The target is a HEPN domain-containing protein from unclassified Roseateles.

Target sequence: MSCRDLLRQAKEQEASPEAHHRLLAGRAYYACYHRCQDWEKTLPHLGSVRPETKGVHQELIDRLRRPHKSCSPDQVKRSKWLGARLIELRNLRARADYQLEDELTEDEAELQVEMAEAVFNRCDWDRSQPR

Starting binder: MTKKQKRVLTQLFLIYGLIMDQIEMSIKKGGFSKSAINFISRAERLFLRILNKNIKSKKGQKEAIAIAIERYKKEKQ

Co-folded model of the target and the binder:
């Protein structure tokens, strides 16, 4: 199942009870995590991970936010942007998983989907550029 | 600033960025497609819904909009 397929599945969920918003938040983040992981492979060198960082998700975010000096200015901007957006997508997913008393609204679910689309578009930019 | 207030300001910043980035892309492509116009309209409605549901005073709304715009400008540097 491709990264795009995961995002498509999240978007195809009906407008639904708050429980479905929670599932959508996690699936959209997961799709973006894997897409960014794939995009990172196009860079000349990987970014750096802070010494205190634990876990593969935070390691990816660290590398994206701390791109290697060999990256072009455009690669640096995209990499930092992607890392910042993964943090925001992860924040809603964390609320969905661990803060059950904190309601996830339909508006928040809509924003999660739109941010995930923006992440995919930014990763796909060179492929989708006109001419 | 409360956790909820910070969350709302971040959401407004993100949506503002989506709108502005779509406008920039459309100008570079030489015009606005139907899908681009529909996206901007949808994002504008989402922005206003979040703003109006979470910030009741007009003064607060103006401040929130200004903060979102300033944060977007700093990110684009």
């Amino acid at each position: 199942m491709s990264c795009r397929d995961l995002l498509r599945q999240a978007k195809e969920q009906e407008a639904s009870p708050e429980a479905h918003h929670r599932l959508l938040a996690g699936r959209a983040y997961y799709a973006c995590y894997h897409r960014c992981q794939d995009w990172e492979k196009t860079l000349p060198h990987l970014g750096s991970v802070r010494p205190e960082t634990k876990g593969v998700h935070q390691e990816l975010i660290d590398r994206l936010r701390r791109p290697h000096k060999s990256c072009s200015p455009d690669q640096v901007k995209r990499s930092k942007w992607l890392g910042a957006r993964l943090i925001e997508l992860r924040n809603l997913r964390a609320r969905a998983d661990y803060q059950l008393e904190d309601e996830l609204t339909e508006d928040e679910a809509e924003l999660q989907v739109e941010m995930a689309e923006a992440v995919f578009n930014r990763c796909d930019w060179d492929r989708s550029q006109p001419r | 600033m409360t956790k909820k207030q910070k969350r709302v300001l971040t959401q407004l910043f993100l949506i503002y960025g989506l709108i502005m980035d779509q406008i920039e892309m459309s100008i570079k492509k030489g015009g606005f497609s139907k899908s681009a116009i529909n996206f901007i309209s949808r994002a504008e409605r989402l922005f206003l819904r979040i703003l109006n549901k979470n910030i009741k005073s007009k003064k607060g709304q103006k401040e929130a909009i200004a903060i979102a715009i300033e944060r977007y400008k700093k990110e684009k540097q």

All structures and outcomes here are computed rather than measured, with each change judged by how a prediction rates the interface.

Step 1. What happens when the binder takes the replacements I15Q, L46S and Q77Y? I15, on helix 1, rests against target L111. L46, on helix 2, meets target D107, E110 and L111, while the loop residue Q77 grazes target K77.

Result: The variant scores far below the starting design, which remains the current lead. It cannot be placed reliably on the target. Putting polar groups in place of the hydrophobic side chains around target L111 is a plausible cause.

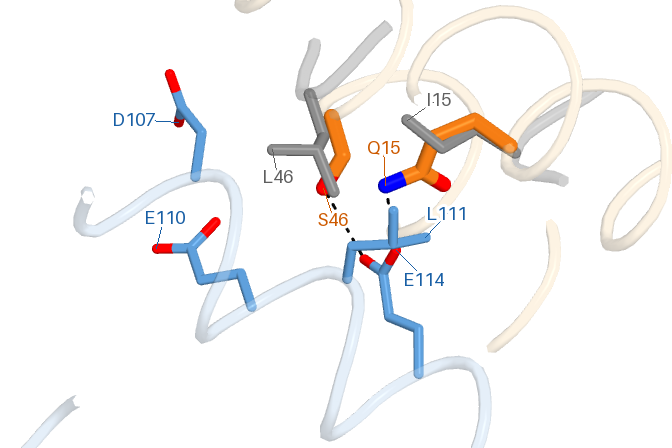
L46S and I15Q with target D107, E110, L111 and E114, showing old side chains in gray, new ones in orange and target residues in blue. In every panel, a dashed line is a polar contact in that particular model; a bond that most other predictions lack is treated as absent in the text.

Step 2. What do L14K and G17R do on helix 1? L14 lies against target R85, E88 and M115, and G17 has no consistent partner.

Result: The pair is predicted to improve binding greatly and is carried forward. K14 lies along target E88 and L111, and R17 forms a salt bridge with E88, despite the nearby positive charge of target R85. Binder D21 trades its salt bridge with target R122 for a hydrogen bond to target W81. The bridge to E88 may matter, though this step cannot separate the replacements.

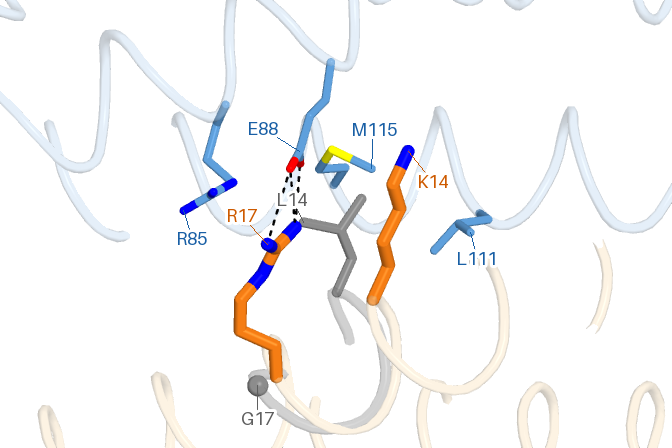
L14K and G17R with target R85, E88, L111 and M115.

Step 3. How about R17D with I50V? R17 pairs with target E88, and I50, on helix 2, touches target D107.

Result: Binding is predicted to be much weaker, and the current lead stays. No dependable arrangement emerges. Aspartate could repel target E88, although the valine's part is not isolated.

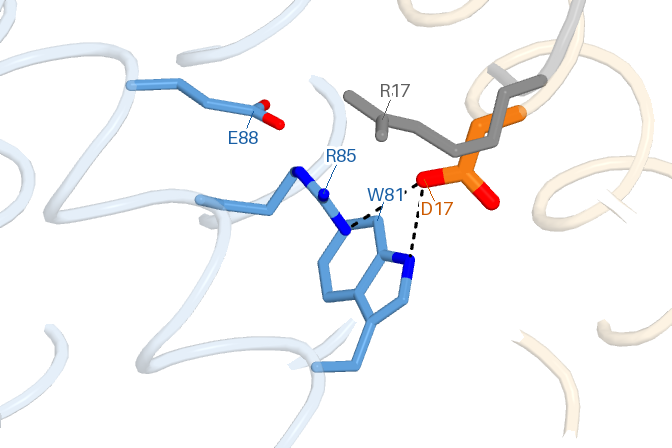
R17D with target W81, R85 and E88.

Step 4. What follows from R17H, M25L and F39M? R17 bridges to target E88, M25 on helix 1 contacts target N121, R122 and W125, and F39 on helix 2 covers target E114, E117 and A118.

Result: The set is computed to be highly unfavorable and is dropped. The binder's position is uncertain. Histidine, shorter and mostly neutral, probably cannot stand in for arginine, but any of the three could contribute.

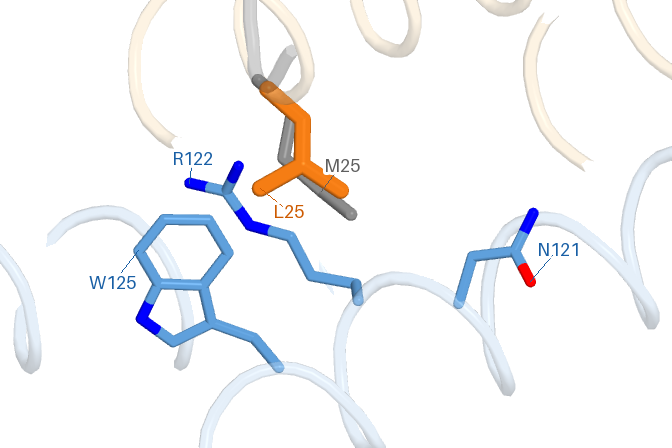
M25L with target N121, R122 and W125.

Step 5. How do K28A, F32V and I50Y fare? K28, on helix 1, pairs with target D74 and leans on target W125. F32 sits in a loop without a regular partner, and I50 touches target D107.

Result: This design scores below the current lead and is set aside. A28 only brushes target W125, V32 remains unengaged, and Y50 still meets target D107. Losing the salt bridge to target D74 may explain the decline.

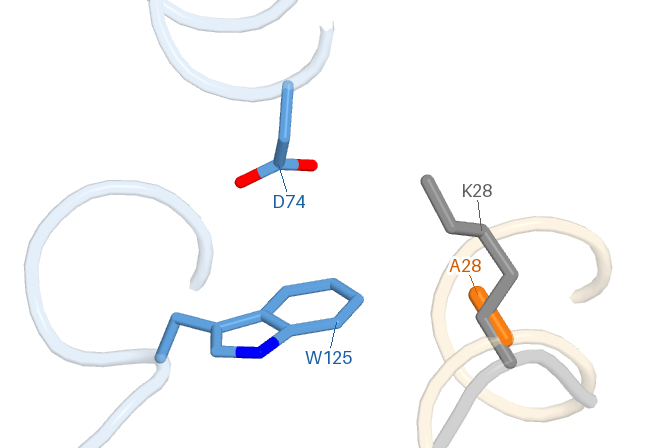
K28A with target D74 and W125.

Step 6. What does R17Q do alone? The arginine sits near target R85 and pairs with target E88.

Result: It is predicted to impair binding severely, so arginine stays. The complex has no reliable geometry. Glutamine can form hydrogen bonds but is shorter and uncharged, suggesting that polarity alone is insufficient here.

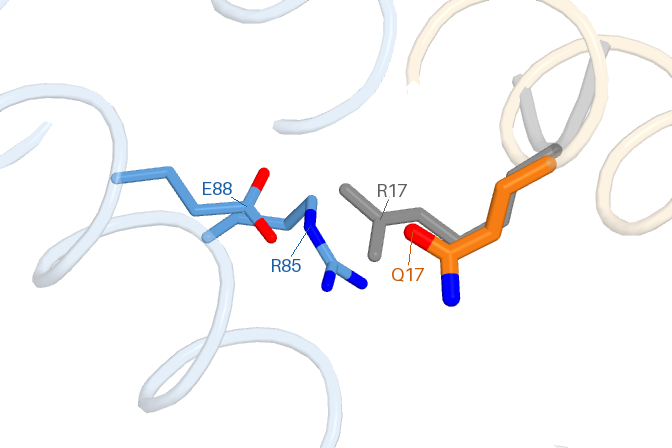
R17Q with target R85 and E88.

Step 7. And L46Y alone? In the current lead, L46 nestles against target E110 and L111.

Result: Tyrosine is predicted to destabilize the complex greatly and is not kept. With no trustworthy placement to inspect, one can only infer that its large, rigid ring fits this spot less well than leucine does.

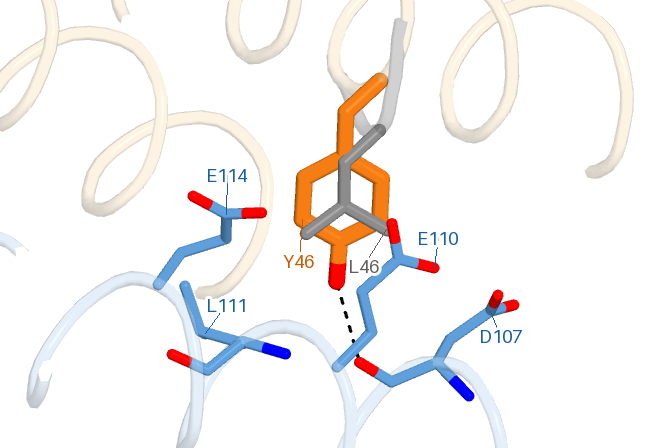
L46Y with target D107, E110, L111 and E114.

Step 8. What if helix 2 takes R42Q and L46K? R42 forms a salt bridge with target E114, and L46 contacts target E110 and L111.

Result: The variant scores far below the current lead, which stands. K46 forms salt bridges with target D107 and E110 and a hydrogen bond to the D107 backbone, while Q42 loses touch with the target. The new ion pairs may not repay the loss of the arginine's bridge and the leucine's hydrophobic fit.

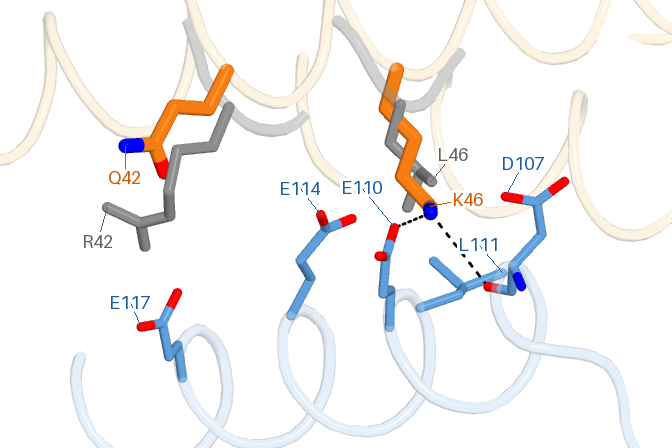
L46K and R42Q with target D107, E110, L111, E114 and E117.

Step 9. How does R17K compare? It puts a different positive side chain where arginine pairs with target E88.

Result: The lysine version is predicted to bind far more weakly and is discarded. K17 remains near target R85 but makes no bridge to E88, and binder K14 also loses that glutamate. Arginine's longer reach and broad guanidinium group appear to matter beyond its charge.

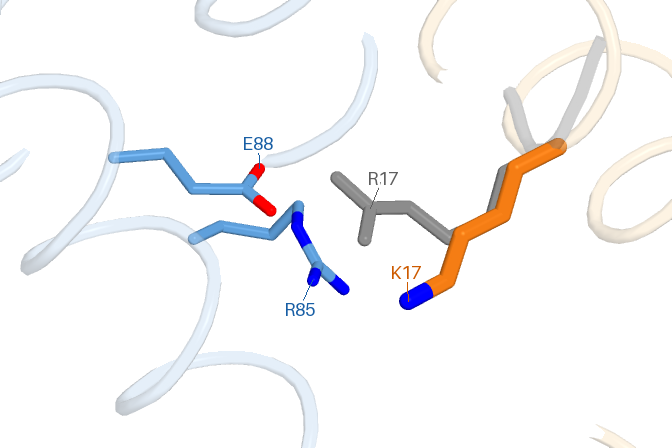
R17K with target R85 and E88.

Step 10. What comes of Q5E? Q5 sits early in helix 1 and has no lasting contact with the target.

Result: The replacement is computed to be favorable and joins the current lead. E5 has no lasting contact either, so the contacts do not explain the gain.

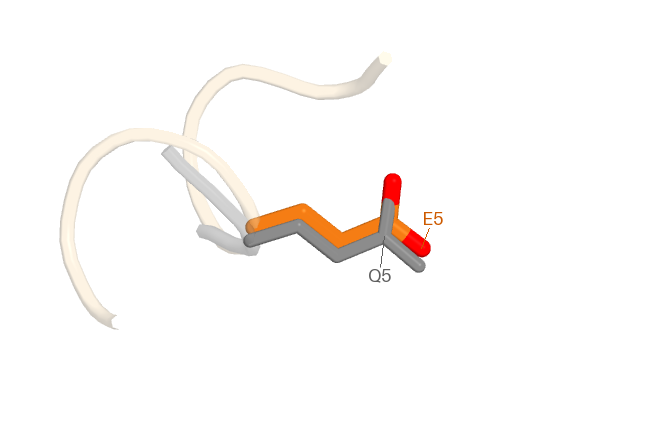
Q5E, with no target residue near enough to be drawn.

Step 11. What about Q11M, A43L and I50V? Q11, on helix 1, hydrogen bonds to target E108 and touches target L111. On helix 2, A43 has no regular partner and I50 meets target D107.

Result: This design scores far above the current lead and takes its place. M11 lies across target D107, E108 and L111, L43 reaches target E114, and V50 keeps the D107 contact. Added nonpolar packing may be responsible, since even acidic side chains offer carbon atoms to rest on, but no single replacement can be credited.

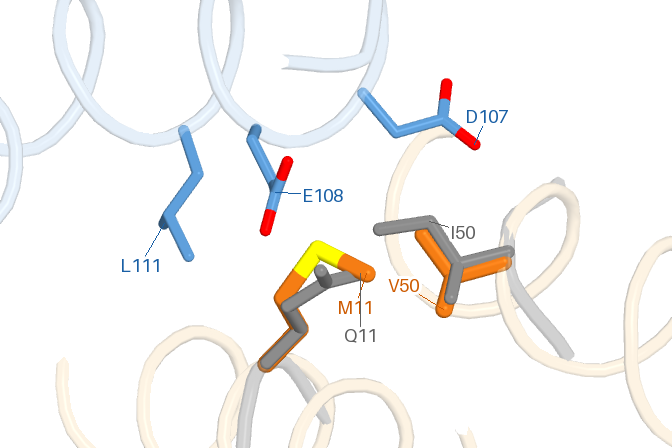
Q11M and I50V with target D107, E108 and L111.

Step 12. What is the effect of M11I, K28D and L46Y? M11 covers target D107, E108 and L111, K28 engages target D74 and W125, and L46 meets target D107, E110 and L111.

Result: Together they are predicted to impair binding sharply, and none is kept. I11 retains the same partners, D28 pairs with target K77 instead, and Y46 hydrogen bonds to the backbone of target D107 and L111. Despite those bonds, tyrosine is a suspect, given step 7.

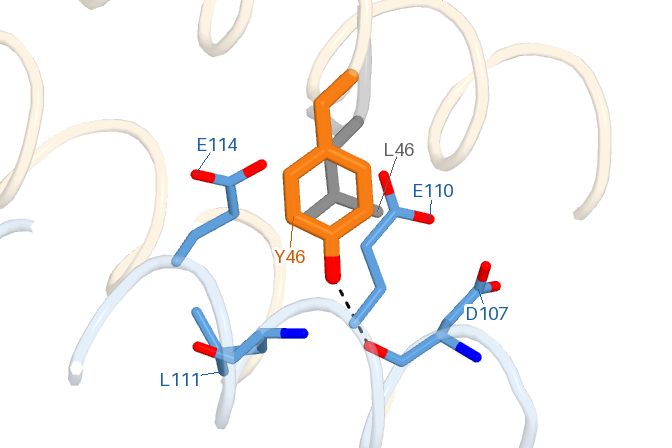
L46Y with target D107, E110, L111 and E114.

Step 13. Where do T10L and F39Y take the design? T10, on helix 1, has no steady partner in the current lead, and F39 covers target E114, E117 and A118.

Result: Predicted binding is about the same, and the current lead is retained. L10 stays unengaged, while Y39 rests on target E114 and hydrogen bonds to its backbone. That bond may simply offset the packing lost nearby.

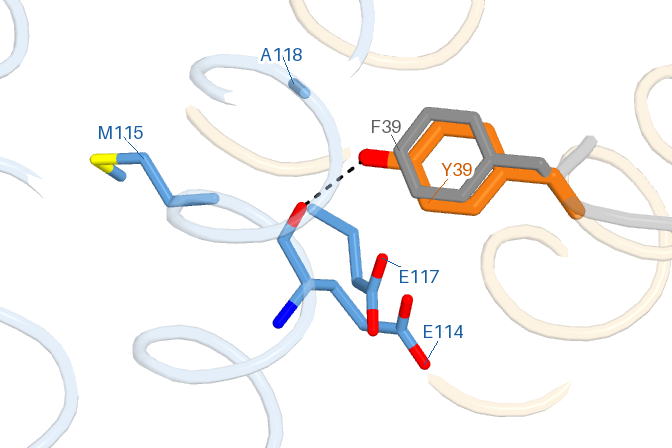
F39Y with target E114, M115, E117 and A118.

Step 14. What do M25A and K53R change? M25 lies against target N121 and R122, and K53, on helix 2, pairs with target D107.

Result: The combination is computed to be strongly unfavorable and is dropped. R53 bridges to target E106 as well as D107, but A25 no longer reaches the target. Losing methionine's packing seems the likelier cause, though neither replacement is tested alone.

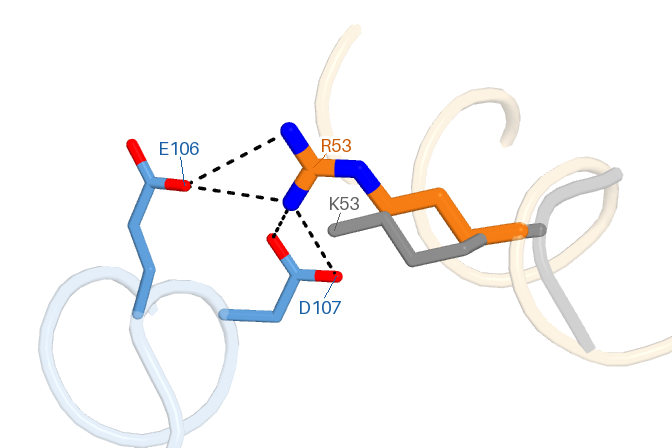
K53R with target E106 and D107.

Step 15. How does R17W fare alongside F39Y? R17 pairs with target E88, and F39 sits over target E114, E117 and A118.

Result: The variant is predicted to bind much more weakly, leaving the current lead in place. W17 settles against target W81 and R85, and Y39 again bonds to the backbone of target E114. Because F39Y was tolerated alongside T10L, the missing bridge to target E88 is the probable cost.

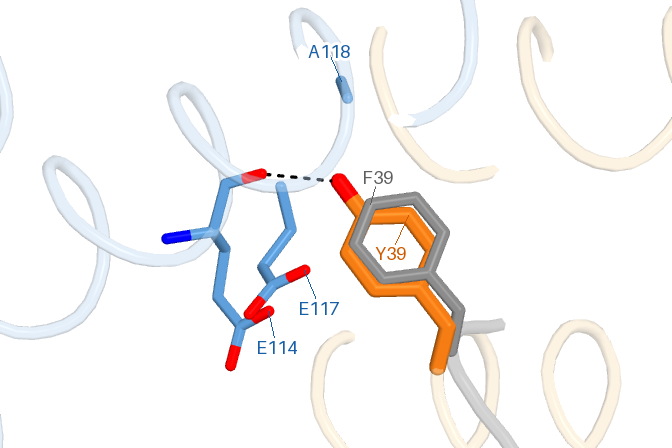
F39Y with target E114, E117 and A118.

Step 16. What happens with K3M, K14H and K29F, all on helix 1? K3 skims target D102, and K14 contacts target E88, L111 and M115. K29 leans on target W125 and hydrogen bonds to target S128.

Result: They are predicted to destabilize the complex greatly and are not adopted. M3 has no steady contact, H14 keeps target E88 and M115 but loses L111, and F29 keeps only target W125. Removing three lysines may also reduce attraction to this largely acidic surface.

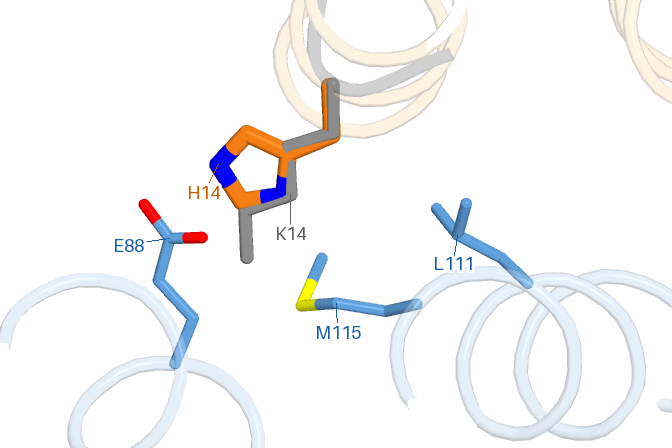
K14H with target E88, L111 and M115.

Step 17. What about I15V, R17I and K29Q? I15 touches target L111, R17 bridges to target E88, and K29 meets target W125 and S128.

Result: The design scores far below the current lead and is set aside. V15 still touches target L111, Q29 retains only target W125, and I17 rests on target R85. The absent bridge to target E88 is again a likely contributor.

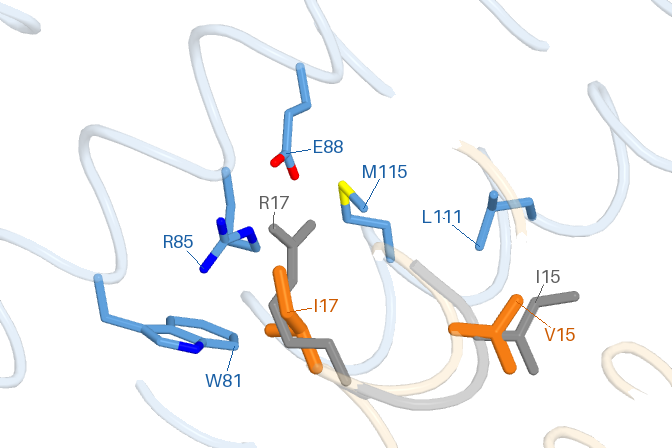
R17I and I15V with target W81, R85, E88, L111 and M115.

Step 18. What does F39D do? It puts a small acid in place of the ring that covers target E114, E117 and A118.

Result: The replacement is computed to be roughly neutral and is not carried forward. D39 merely grazes target N121, while binder L18 gains contact with target E114. The ring apparently contributes less than its contacts suggest.

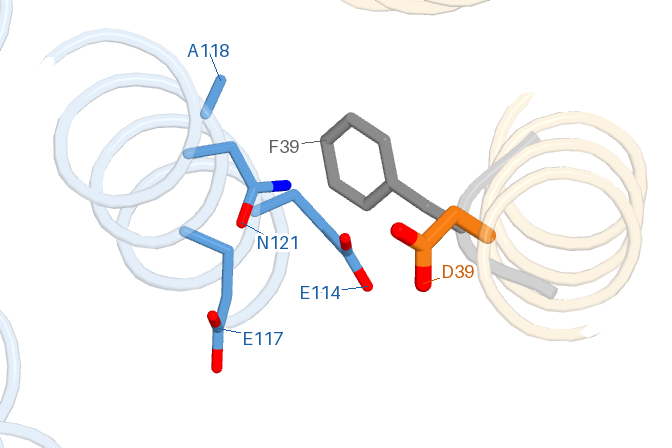
F39D with target E114, E117, A118 and N121.

Step 19. How does M11F compare? The methionine lies across target D107, E108 and L111.

Result: Phenylalanine is predicted to impair binding greatly, so methionine stays. F11 touches the same residues, but binder R7 slips off target R95 and binder K14 off target M115, although R7 gains a bridge to target E108. A flexible, unbranched chain may fit here with less disturbance to its neighbors.

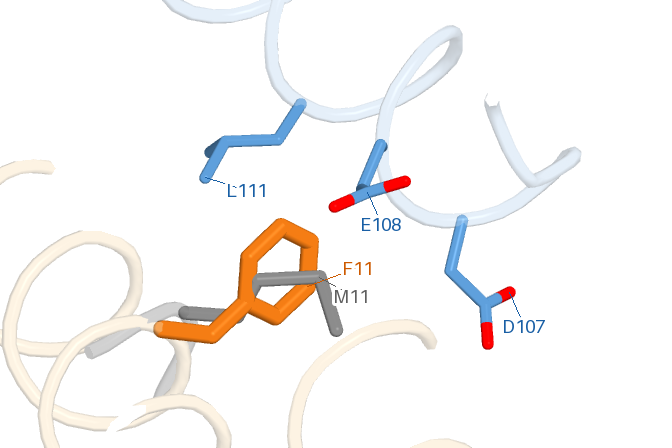
M11F with target D107, E108 and L111.

The best design overall comes from step 11. It carries Q5E, Q11M, L14K, G17R, A43L and I50V, has a confidently modelled interface, and is predicted to bind far more tightly than the starting binder.

Final binder: MTKKEKRVLTMLFKIYRLIMDQIEMSIKKGGFSKSAINFISRLERLFLRVLNKNIKSKKGQKEAIAIAIERYKKEKQ

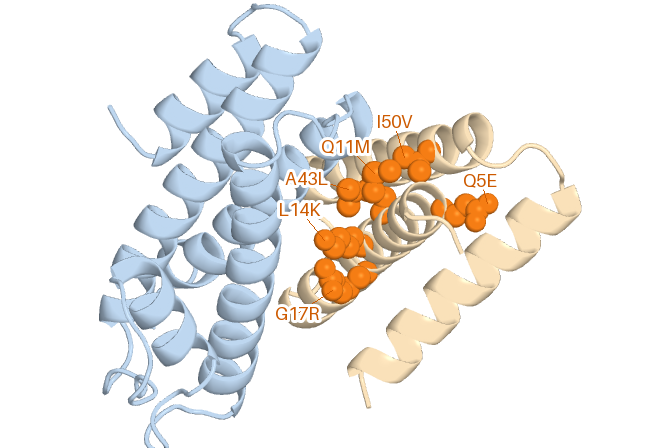
The whole final complex, with the target in pale blue, the binder in pale orange and side chains that differ from the start as orange spheres.

Against this target, the predictions most clearly favor arginine at binder position 17, paired with target E88. Lysine and glutamine each score far below it, as do combinations containing aspartate, histidine, tryptophan or isoleucine there. They also favor aliphatic side chains around target L111, supplied by binder M11, I15 and L46, with the long chain of K14 alongside. Phenylalanine at 11 and tyrosine at 46 are best avoided.

Evidence for the rest is less direct. Combined replacements suggest keeping binder M25 against target N121 and R122, lysines at binder positions 28 and 29 near target W125, and binder R42 and L43 against target E114. Binder R49 and K53 complement the acidic patch around target D107 in the modelled complex, while binder position 39 tolerates quite different side chains. Overall, the predictions favor preserving the hydrophobic center and its surrounding salt bridges over trading them for new polar contacts.